Biochemist: The target is the cold-shock protein from Leptospira: METYKHTLTGNVRKYIPWNRDTNRGGYGFITGNDGIEYFFNAKYSFLPETEIKEGKEVKFSLRKGFDKKRGEFVLQATKVSKP

The starting antibody Fv, numbered sequentially along each chain, is: VH: EVQLVESGGGLVQPGGSLRLSCAASGFTFFIFAMNWVRQAPGKGLEWVGEIRVIINDYTTHYAESVKGRFTISRDDSKNSLYLQMNSLKTEDTAVYYCARNARPPASRAVRLKNEDPWGQGTTVTVSS VL: DIVMTQTPLSLSVTPGQPASISCKSSQSLVDSDGTTLFNWVLQKPGQSPQRLIYEGSNRDSGVPDRFSGSGSGTDFTLKISRVEAEDVGVYYCMQDLRPFTFGQGTKLEIK

Backbone model:
């Protein structure tokens, strides 16, 4: 699935670190400067997990993701990096 | 600020064709479904059709009154929405507005700003 | 199609007096995430439409607090606590759960 050409900026609103014991986490949410909240999986981040903190300024692109709970394709953040 | 600017209206004979444009700015255009809405003289607002976004393969839907005659398209690289109107009828005479869906389709946990502007509209007159 | 039925279709009000407009939808306008996809739109004379209320009860930016929206599900009300001359125009209810549909409009005039 392609990354769409548009580059966006925003701030990490929340990040849930990977937890080996529960086999959960490794994802977060970005509040885009466009006012939209975007989900991202940490595997789509160029930042190491230790740098992904609430309030961090980021740039990112969008990808087509699938939301299993809704059974729908959604837009998700990818290529998350420093601005 | 969010802005939508319609253009391309004019006077056309029945059976003719016209192409309307809508220039968008101030928001992330490519993630929003877009709509055309029209208002005949002295009448209320009527939905004409929609075009969805790239993750929905740009699918379109139309009011029955225009199906087969009108085609909606978009160019995300130009932040532009289009309405191609063919086989025009006198009842198509209206002011045409473009309108953004308030929420991006299939987006997760979205809280949109409380701005949802309408443009000035563009007037289409279909008359002999 | 979701039918939006507005009442009254015309309203003549003395300045400073309240006004109330009702809208019924043929189906519930509550989305799967609990959001009500119902709006009030005003078209002032000679102007394009402008949204006043979104998600049933939230005022858009710059809309005076004398405007309030209420209701849920299928029954919605717009109230103006004190009508002013600038409030004249046609008020439309509108749903955006499905392809957009609009009420017939309520023309508000000053007596």
């Amino acid at each position: 699935m392609e990354t769409y050409k548009h580059t966006l900026t925003g701030n990490v609103r929340k990040y849930i670190p990977w937890n080996r014991d529960t086999n959960r986490g490794g994802y977060g949410f970005i509040t885009g400067n466009d006012g939209i909240e975007y989900f991202f999986n940490a595997k789509y981040s160029f930042l190491p997990e230790t740098e992904i903190k609430e309030g961090k300024e980021v740039k990112f692109s969008l990808r087509k993701g699938f939301d299993k709970k809704r059974g729908e394709f959604v837009l998700q953040a990818t290529k998350v990096s420093k601005p | 600020e969010v802005q939508l600017v319609e253009s391309g209206g004019g006077l056309v004979q029945p059976g003719g064709s016209l192409r309307l444009s809508c220039a968008a700015s101030g928001f992330t255009f490519f993630i929003f479904a877009m709509n055309w809405v029209r208002q005949a003289p002295g009448k209320g607002l009527e939905w004409v059709g929609e075009i969805r976004v790239i993750i929905n393969d740009y699918t379109t839907h139309y009011a029955e009154s225009v199906k087969g005659r009108f085609t909606i398209s978009r160019d995300d690289s130009k932040n532009s929405l289009y309405l191609q109107m063919n086989s025009l009828k006198t009842e198509d005479t209206a002011v045409y507005y473009c309108a953004r869906n308030a929420r991006p389709p299939a987006s997760r946990a979205v809280r949109l700003k409380n701005e949802d502007p309408w443009g000035q509209g563009t007037t289409v007159t279909v008359s002999s | 199609d979701i039918v939006m039925t507005q009442t009254p279709l015309s309203l003549s009000v003395t300045p400073g007096q309240p006004a109330s407009i009702s809208c019924k939808s043929s189906q519930s306008l509550v989305d799967s995430d609990g959001t009500t996809l119902f709006n009030w739109v005003l078209q002032k004379p000679g102007q394009s439409p402008q949204r006043l209320i979104y998600e049933g009860s939230n005022r858009d930016s710059g809309v005076p607090d004398r405007f309030s929206g209420s209701g849920s599900g299928t029954d919605f009300t717009l109230k103006i606590s004190r009508v002013e001359a600038e409030d004249v125009g046609v008020y439309y209810c509108m749903q955006d759960l499905r392809p957009f549909t609009f009420g017939q409009g309520t023309k508000l005039e000053i007596k």

Structural biologist: Every structure and binding outcome here is a prediction, not a measurement.

Biochemist: Do VH T28S and F30I reduce affinity for the target?

Structural biologist: Yes, predicted affinity falls sharply. Originally, VH Thr28 hydrogen-bonds to target Asp34, while VH Phe30 rests against target Tyr4, His6 and Leu62. The variant has no reliable placement. Losing the aromatic ring may matter, but the two changes cannot be separated, and neither is kept.

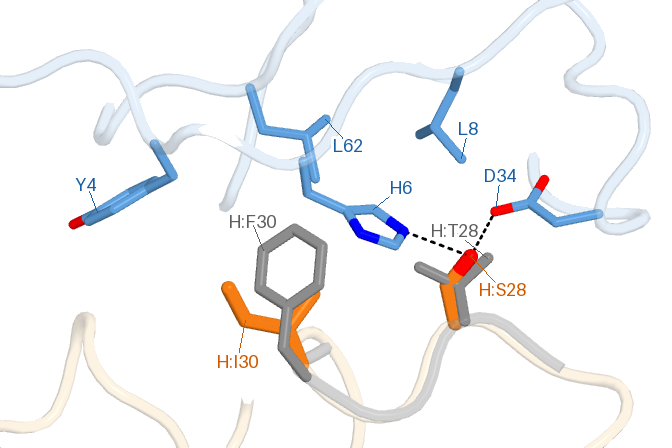
VH T28S and F30I are shown with target Tyr4, His6, Asp34 and Leu62, with old side chains gray, new ones orange and target residues blue. Only one of the repeated predictions is pictured each time, with dashes for its possible hydrogen bonds; the description keeps to bonds found in a majority of the models.

Biochemist: Does VL V30L make the association less stable?

Structural biologist: No, modelled stability is about the same. Neither valine nor leucine at this CDR-L1 position makes a lasting contact with the target. The starting design stays.

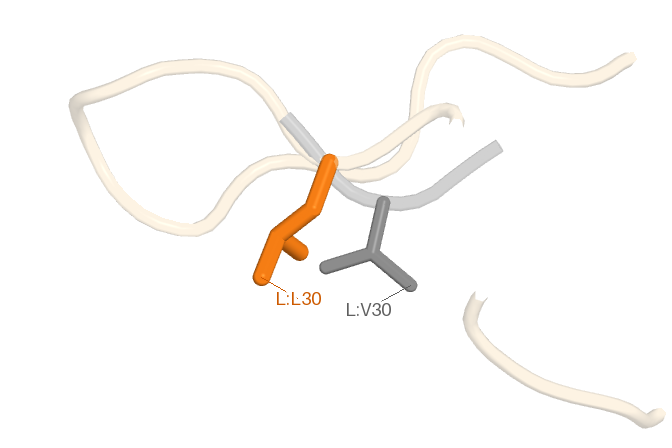
VL V30L is shown with no target residue near enough to draw.

Biochemist: Does VH V110A cost us anything in binding?

Structural biologist: No, predicted binding holds. This CDR-H3 valine only grazes target Ile36 and Glu37, and alanine grazes those and Gly35, so there seems little to lose. Valine stays.

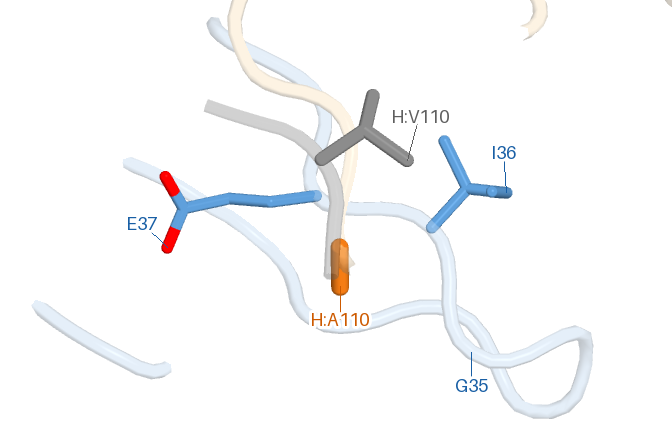
VH V110A is shown with target Gly35, Ile36 and Glu37.

Biochemist: Is binding preserved, improved or reduced following VH A106S?

Structural biologist: Preserved, in the prediction. Alanine lies against target Val74, whereas serine makes a backbone hydrogen bond to target Arg70. VH Leu112 also loses contact with target Ile36. Gains and losses may cancel, and the change is not kept.

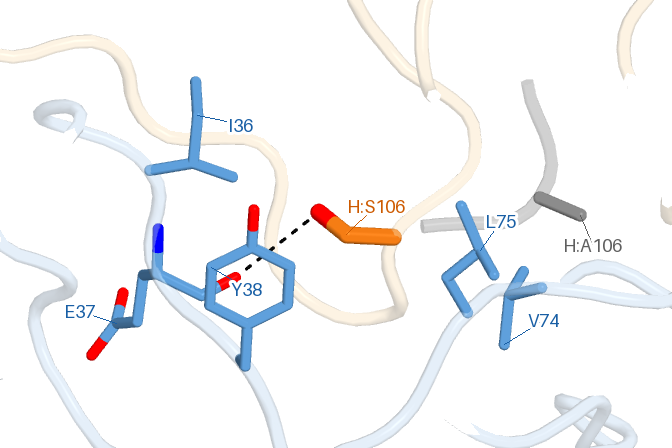
VH A106S is shown with target Ile36, Tyr38 and Val74, the old binder overlaid on the new pose.

Biochemist: Suppose VH F30L, I54E, P104L and R108Y were present. Would this be a poorer binder?

Structural biologist: Yes, it is predicted to be poorer, so none is kept. VH positions 54, 104 and 108 retain their respective target partners, Tyr4, Ile36 and Phe29. VH Leu30, however, keeps target His6 but loses Tyr4 and Leu62. Leucine may cover this patch less well than a broad ring, though the other changes could contribute.

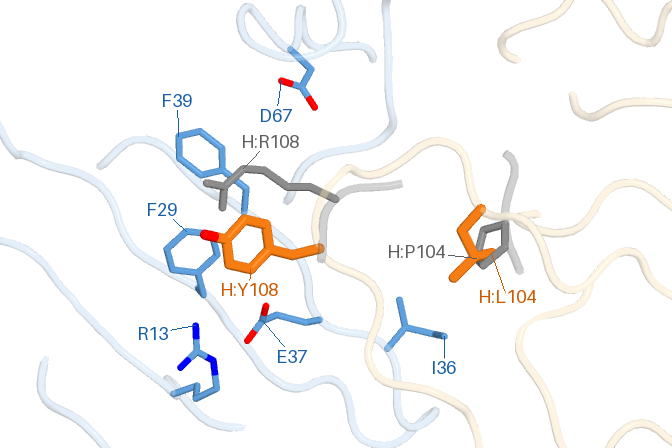
VH R108Y and P104L are shown with target Phe29, Ile36 and Glu37.

Biochemist: Do VH T28K, F30K, I54M and A109L reduce affinity?

Structural biologist: Yes, computed affinity drops. The binder shifts, VH positions 28, 30 and 54 lose their contacts, and VH Leu109 only brushes the target. New interactions, including a salt bridge from VH Arg52 to target Glu72, apparently cannot compensate. Lysine may be ill suited to the largely nonpolar patch around VH position 30. The starting design stands.

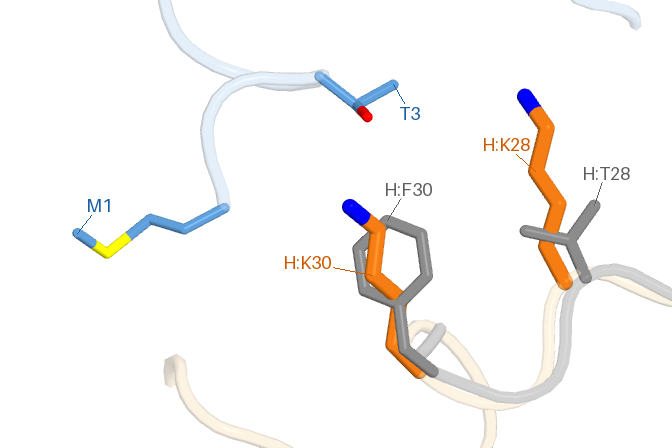
VH F30K and T28K are shown with target Met1 and Thr3, the old binder overlaid on the new pose.

Biochemist: Do VH S107A and V110I make the association less stable?

Structural biologist: No, the modelled association becomes more stable, and both enter the best design so far. The old residues only skim the target. Now VH Ala107 forms a backbone-to-backbone hydrogen bond with target Glu37, and both new residues nestle against that glutamate. Together they seem to seat CDR-H3 along a target strand.

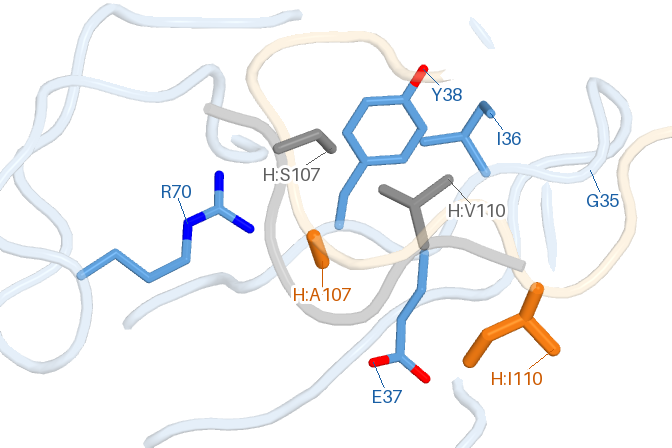
VH S107A and V110I are shown with target Gly35, Ile36, Glu37 and Tyr38.

Biochemist: Do VH T28S, R103F, P105N and A107L cost us anything?

Structural biologist: Yes, a great deal of predicted binding, and all are discarded. Beforehand, VH Thr28 hydrogen-bonds to target Asp34, and the backbones of VH Pro105 and Ala107 pair with target Leu75 and Glu37. Disturbing these may outweigh any relief of repulsion between VH Arg103 and target Arg70, but no dependable complex emerges to show it.

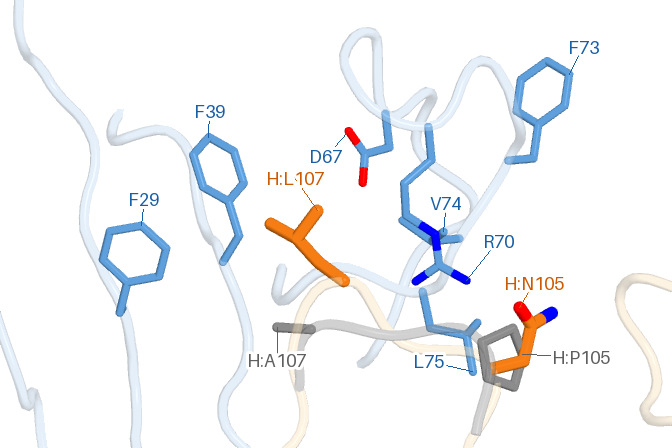
VH A107L and P105N are shown with target Phe29, Phe39, Val74 and Leu75.

Biochemist: Is binding preserved, improved or reduced following VH P105Y, R108V and R111T with VL D33P?

Structural biologist: Improved, by prediction, and all four carry forward. VH Tyr105 and Val108 retain the backbone bonds to target Leu75 and Glu37, with packing lost at the former and gained at the latter. VH position 111 stays free of firm contacts. VL Pro33 settles against target Lys69 and Arg70, where aspartate only grazes Arg70, and the backbone of VH Pro104 gains a bond to that arginine. A closer fit to this target loop may explain the gain, but no single change can claim it.

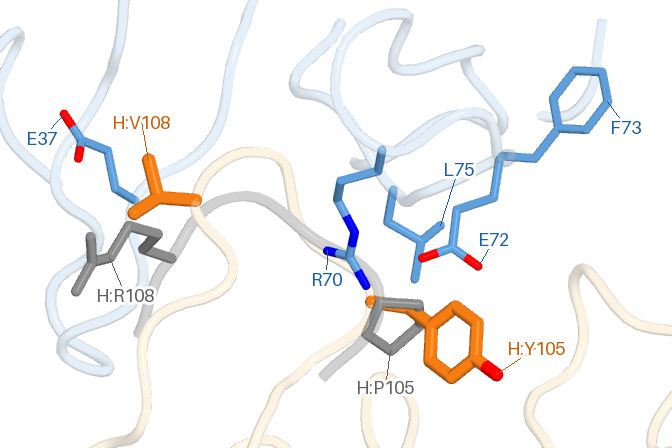
VH P105Y and R108V are shown with target Glu37, Arg70 and Leu75.

Biochemist: Suppose we had VH T28Y, P104E, Y105E and A107H. Would the binder be poorer?

Structural biologist: Yes, far poorer in the prediction, so none is adopted. The old residues hydrogen-bond to target Asp34, Arg70 and Leu75 and touch Ile36, Tyr38 and Phe39. The variant cannot be placed with confidence, so crowding, or charge beside nonpolar surface, is only a guess at the cause.

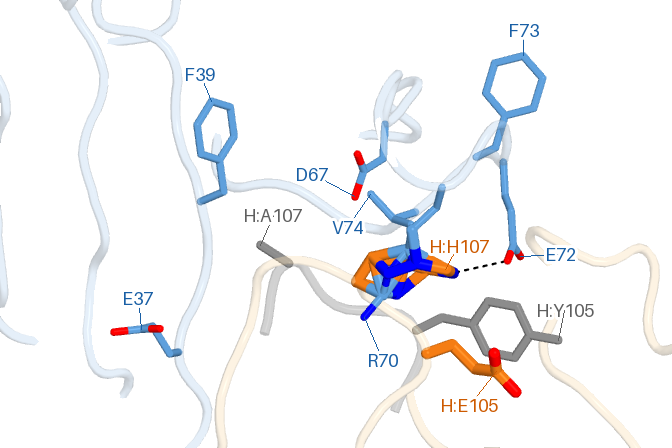
VH A107H and Y105E are shown with target Glu37, Phe39, Arg70 and Glu72.

Biochemist: Does VH A106R reduce affinity?

Structural biologist: Yes, predicted affinity falls steeply. Alanine fits against target Tyr38 while its backbone bonds to target Arg70. With arginine, the binder shifts: VH position 106 takes over the backbone bond to target Leu75 from VH Tyr105, and VH Pro104 loses its bond to target Arg70. Given the earlier tolerance of serine, this site probably needs a small residue. Alanine stays.

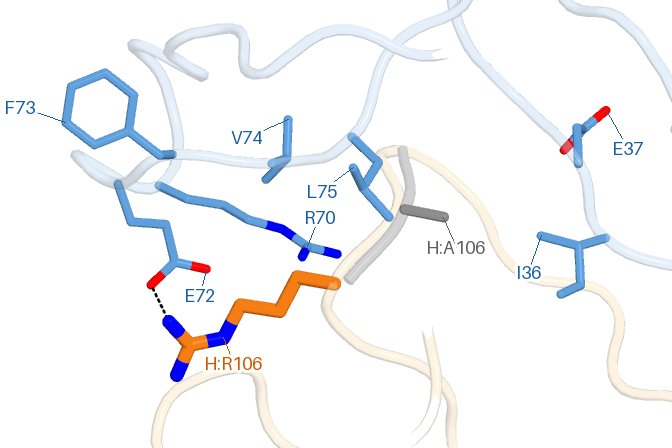
VH A106R is shown with target Ile36, Arg70, Val74 and Leu75.

Biochemist: Do VH I31Y and VL P33Q make the association less stable?

Structural biologist: Yes, it is computed to be much less stable, and both are dropped. VH Ile31 sits against target Ile36 and Leu75, and VL Pro33 against target Lys69 and Arg70. Tyrosine may be too bulky, or glutamine too flexible, but there is no trustworthy structure to tell us.

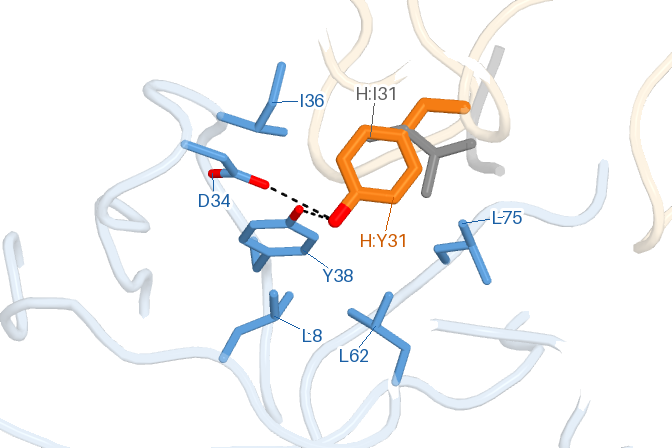
VH I31Y is shown with target Ile36, Tyr38, Leu62 and Leu75.

Biochemist: Does VH V108R cost us anything?

Structural biologist: No, it gains predicted binding and joins the best design so far. Arginine keeps valine's backbone bond and packing with target Glu37 and adds a salt bridge to it, which seems to outweigh the nearby positive charge of target Arg13. Neighboring contacts rearrange too, with VH Phe32 meeting target Ile36 as VH Leu112 leaves it. This restores the starting residue, so the earlier gain involving R108V probably comes from its companion changes.

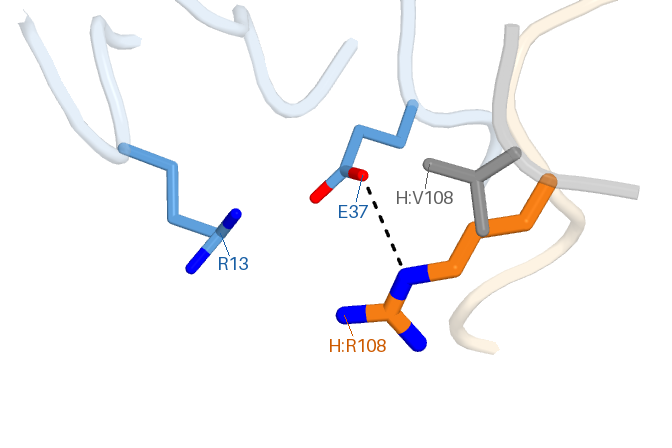
VH V108R is shown with target Arg13 and Glu37.

Biochemist: Is binding preserved, improved or reduced following VH I55V, Y105Q, A107P and T111N?

Structural biologist: Reduced, the model says, so none is kept. VH Gln105 adds hydrogen bonds to target Glu72 and Phe73, and VH position 111 stays peripheral. But VH Val55 loses a backbone bond to target Lys64, and VH Pro107 loses close packing and the backbone bond to target Glu37. Proline restricts the backbone and lacks an amide hydrogen, making it a plausible culprit.

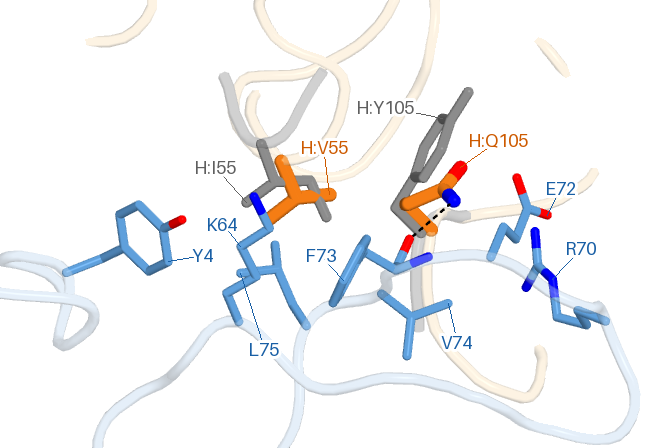
VH I55V and Y105Q are shown with target Lys64, Glu72, Phe73 and Leu75.

Biochemist: Suppose VH T28F and Y105I were present. Would this become a poorer binder?

Structural biologist: Yes, a much poorer one is predicted, and neither is retained. VH Ile105 keeps the backbone bond to target Leu75 and adds contact with Val74. VH Phe28 trades the hydrogen bond to target Asp34 for contact with His6, Leu8 and Leu62, while VH Phe30, Ile31 and Phe32 each lose a partner. The new ring may be displacing its CDR-H1 neighbors.

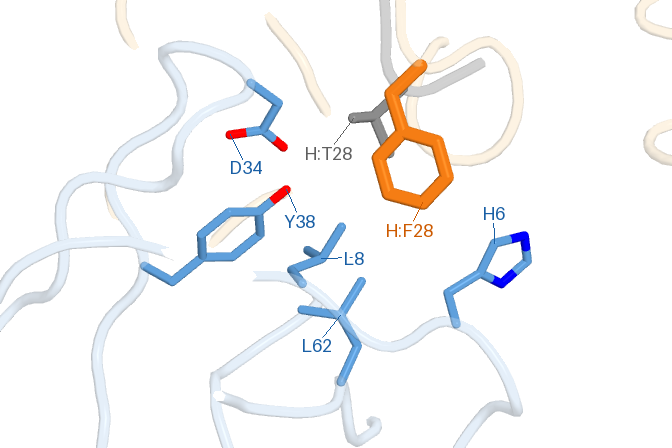
VH T28F is shown with target His6, Leu8, Asp34 and Leu62.

Biochemist: Does VH I55V alone reduce affinity?

Structural biologist: No, expected affinity is about the same. Valine gives up contact with target Tyr4 and the backbone bond to Lys64, yet still lies against target Lys64, Phe73, Val74 and Leu75. That seems sufficient, and points to the other changes in the earlier variant containing I55V. Isoleucine stays.

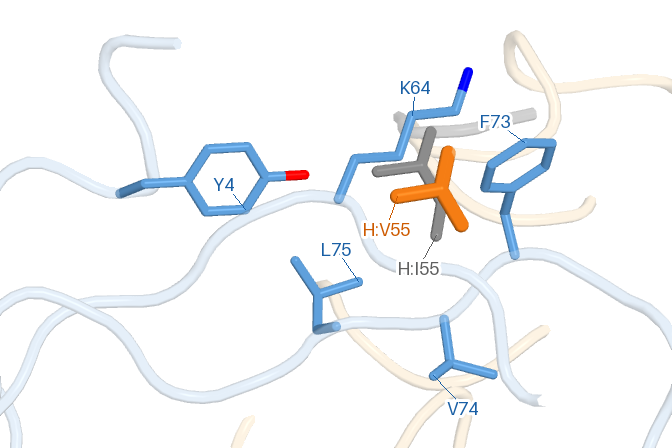
VH I55V is shown with target Tyr4, Lys64, Phe73, Val74 and Leu75.

Biochemist: Do VH F30L, F32Q, A106T and A109D make the association less stable?

Structural biologist: Yes, modelled stability falls greatly, and all are discarded. VH Leu30 loses target Leu62, and VH Gln32 loses target Ile36. VH Thr106 keeps alanine's contacts and adds target Ile36, but neighboring VH Ala107 loses its backbone bond to target Glu37. VH Asp109 only brushes target Arg70. Thinner nonpolar packing and disturbed strand pairing may both contribute.

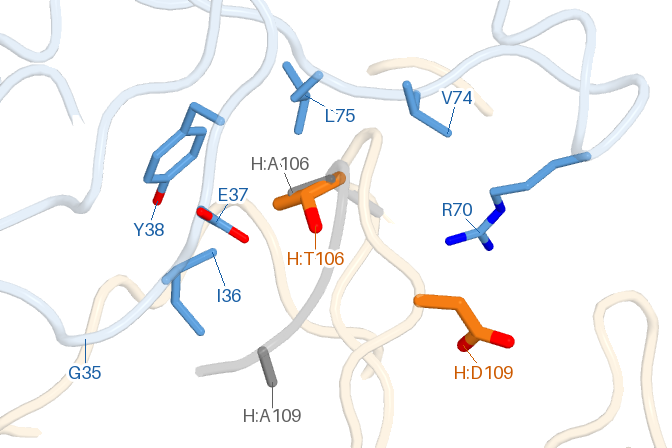
VH A106T and A109D are shown with target Ile36, Glu37, Tyr38 and Arg70.

Biochemist: Do VH I55T, R103E, A107I and I110R cost us anything?

Structural biologist: No, predicted binding holds. VH Thr55 keeps most of its packing and hydrogen-bonds to the backbone of target Phe73. VH Glu103 sheds both repulsion and contact with target Arg70, and VH Ile107 adds target Phe39. VH Arg110 gains a salt bridge to target Glu37, but approaches Arg13 and loses packing with Thr31 and Gly35. These trades seem to balance, and none is carried forward.

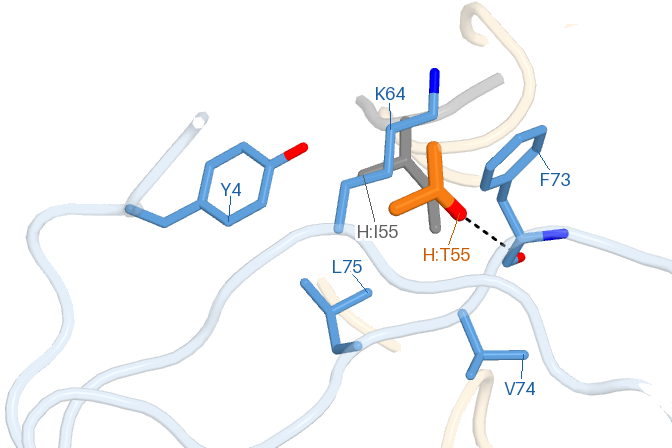
VH I55T is shown with target Lys64, Phe73, Val74 and Leu75.

Biochemist: Which design is best overall?

Structural biologist: The one carrying VH P105Y, S107A, V110I and R111T with VL D33P. It is predicted to bind far better than the start, with a confidently modelled interface: VH: EVQLVESGGGLVQPGGSLRLSCAASGFTFFIFAMNWVRQAPGKGLEWVGEIRVIINDYTTHYAESVKGRFTISRDDSKNSLYLQMNSLKTEDTAVYYCARNARPYAARAITLKNEDPWGQGTTVTVSS VL: DIVMTQTPLSLSVTPGQPASISCKSSQSLVDSPGTTLFNWVLQKPGQSPQRLIYEGSNRDSGVPDRFSGSGSGTDFTLKISRVEAEDVGVYYCMQDLRPFTFGQGTKLEIK

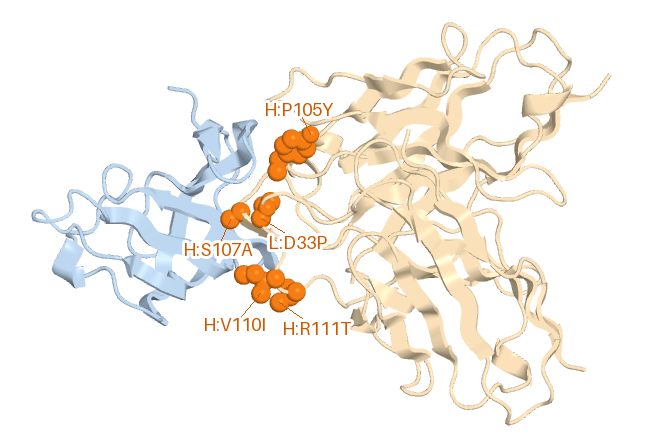
The final complex is shown with the target pale blue, the binder pale orange and side chains differing from the start as orange spheres.

Biochemist: What does this target want from a binder?

Structural biologist: The predictions favor a CDR-H3 whose backbone pairs with target Gly35, Glu37 and Leu75. That goes with a small residue at VH 106, alanine or possibly isoleucine at VH 107, arginine at VH 108 to meet target Glu37, and isoleucine at VH 110. VH 105 contributes mainly through its backbone.

Around that loop, they favor VH Thr28 as a hydrogen-bond partner for target Asp34, and nonpolar VH Phe30, Ile31 and Phe32 over target Leu62, Leu75 and Ile36. A branched side chain at VH 55 suits the target strand from Phe73 to Leu75, and VL Pro33 fits against target Lys69 and Arg70.

They argue most directly against a large, charged residue such as arginine at VH 106. Proline at VH 107 and replacements of those CDR-H1 residues also look unfavorable, though that evidence comes only from combined changes.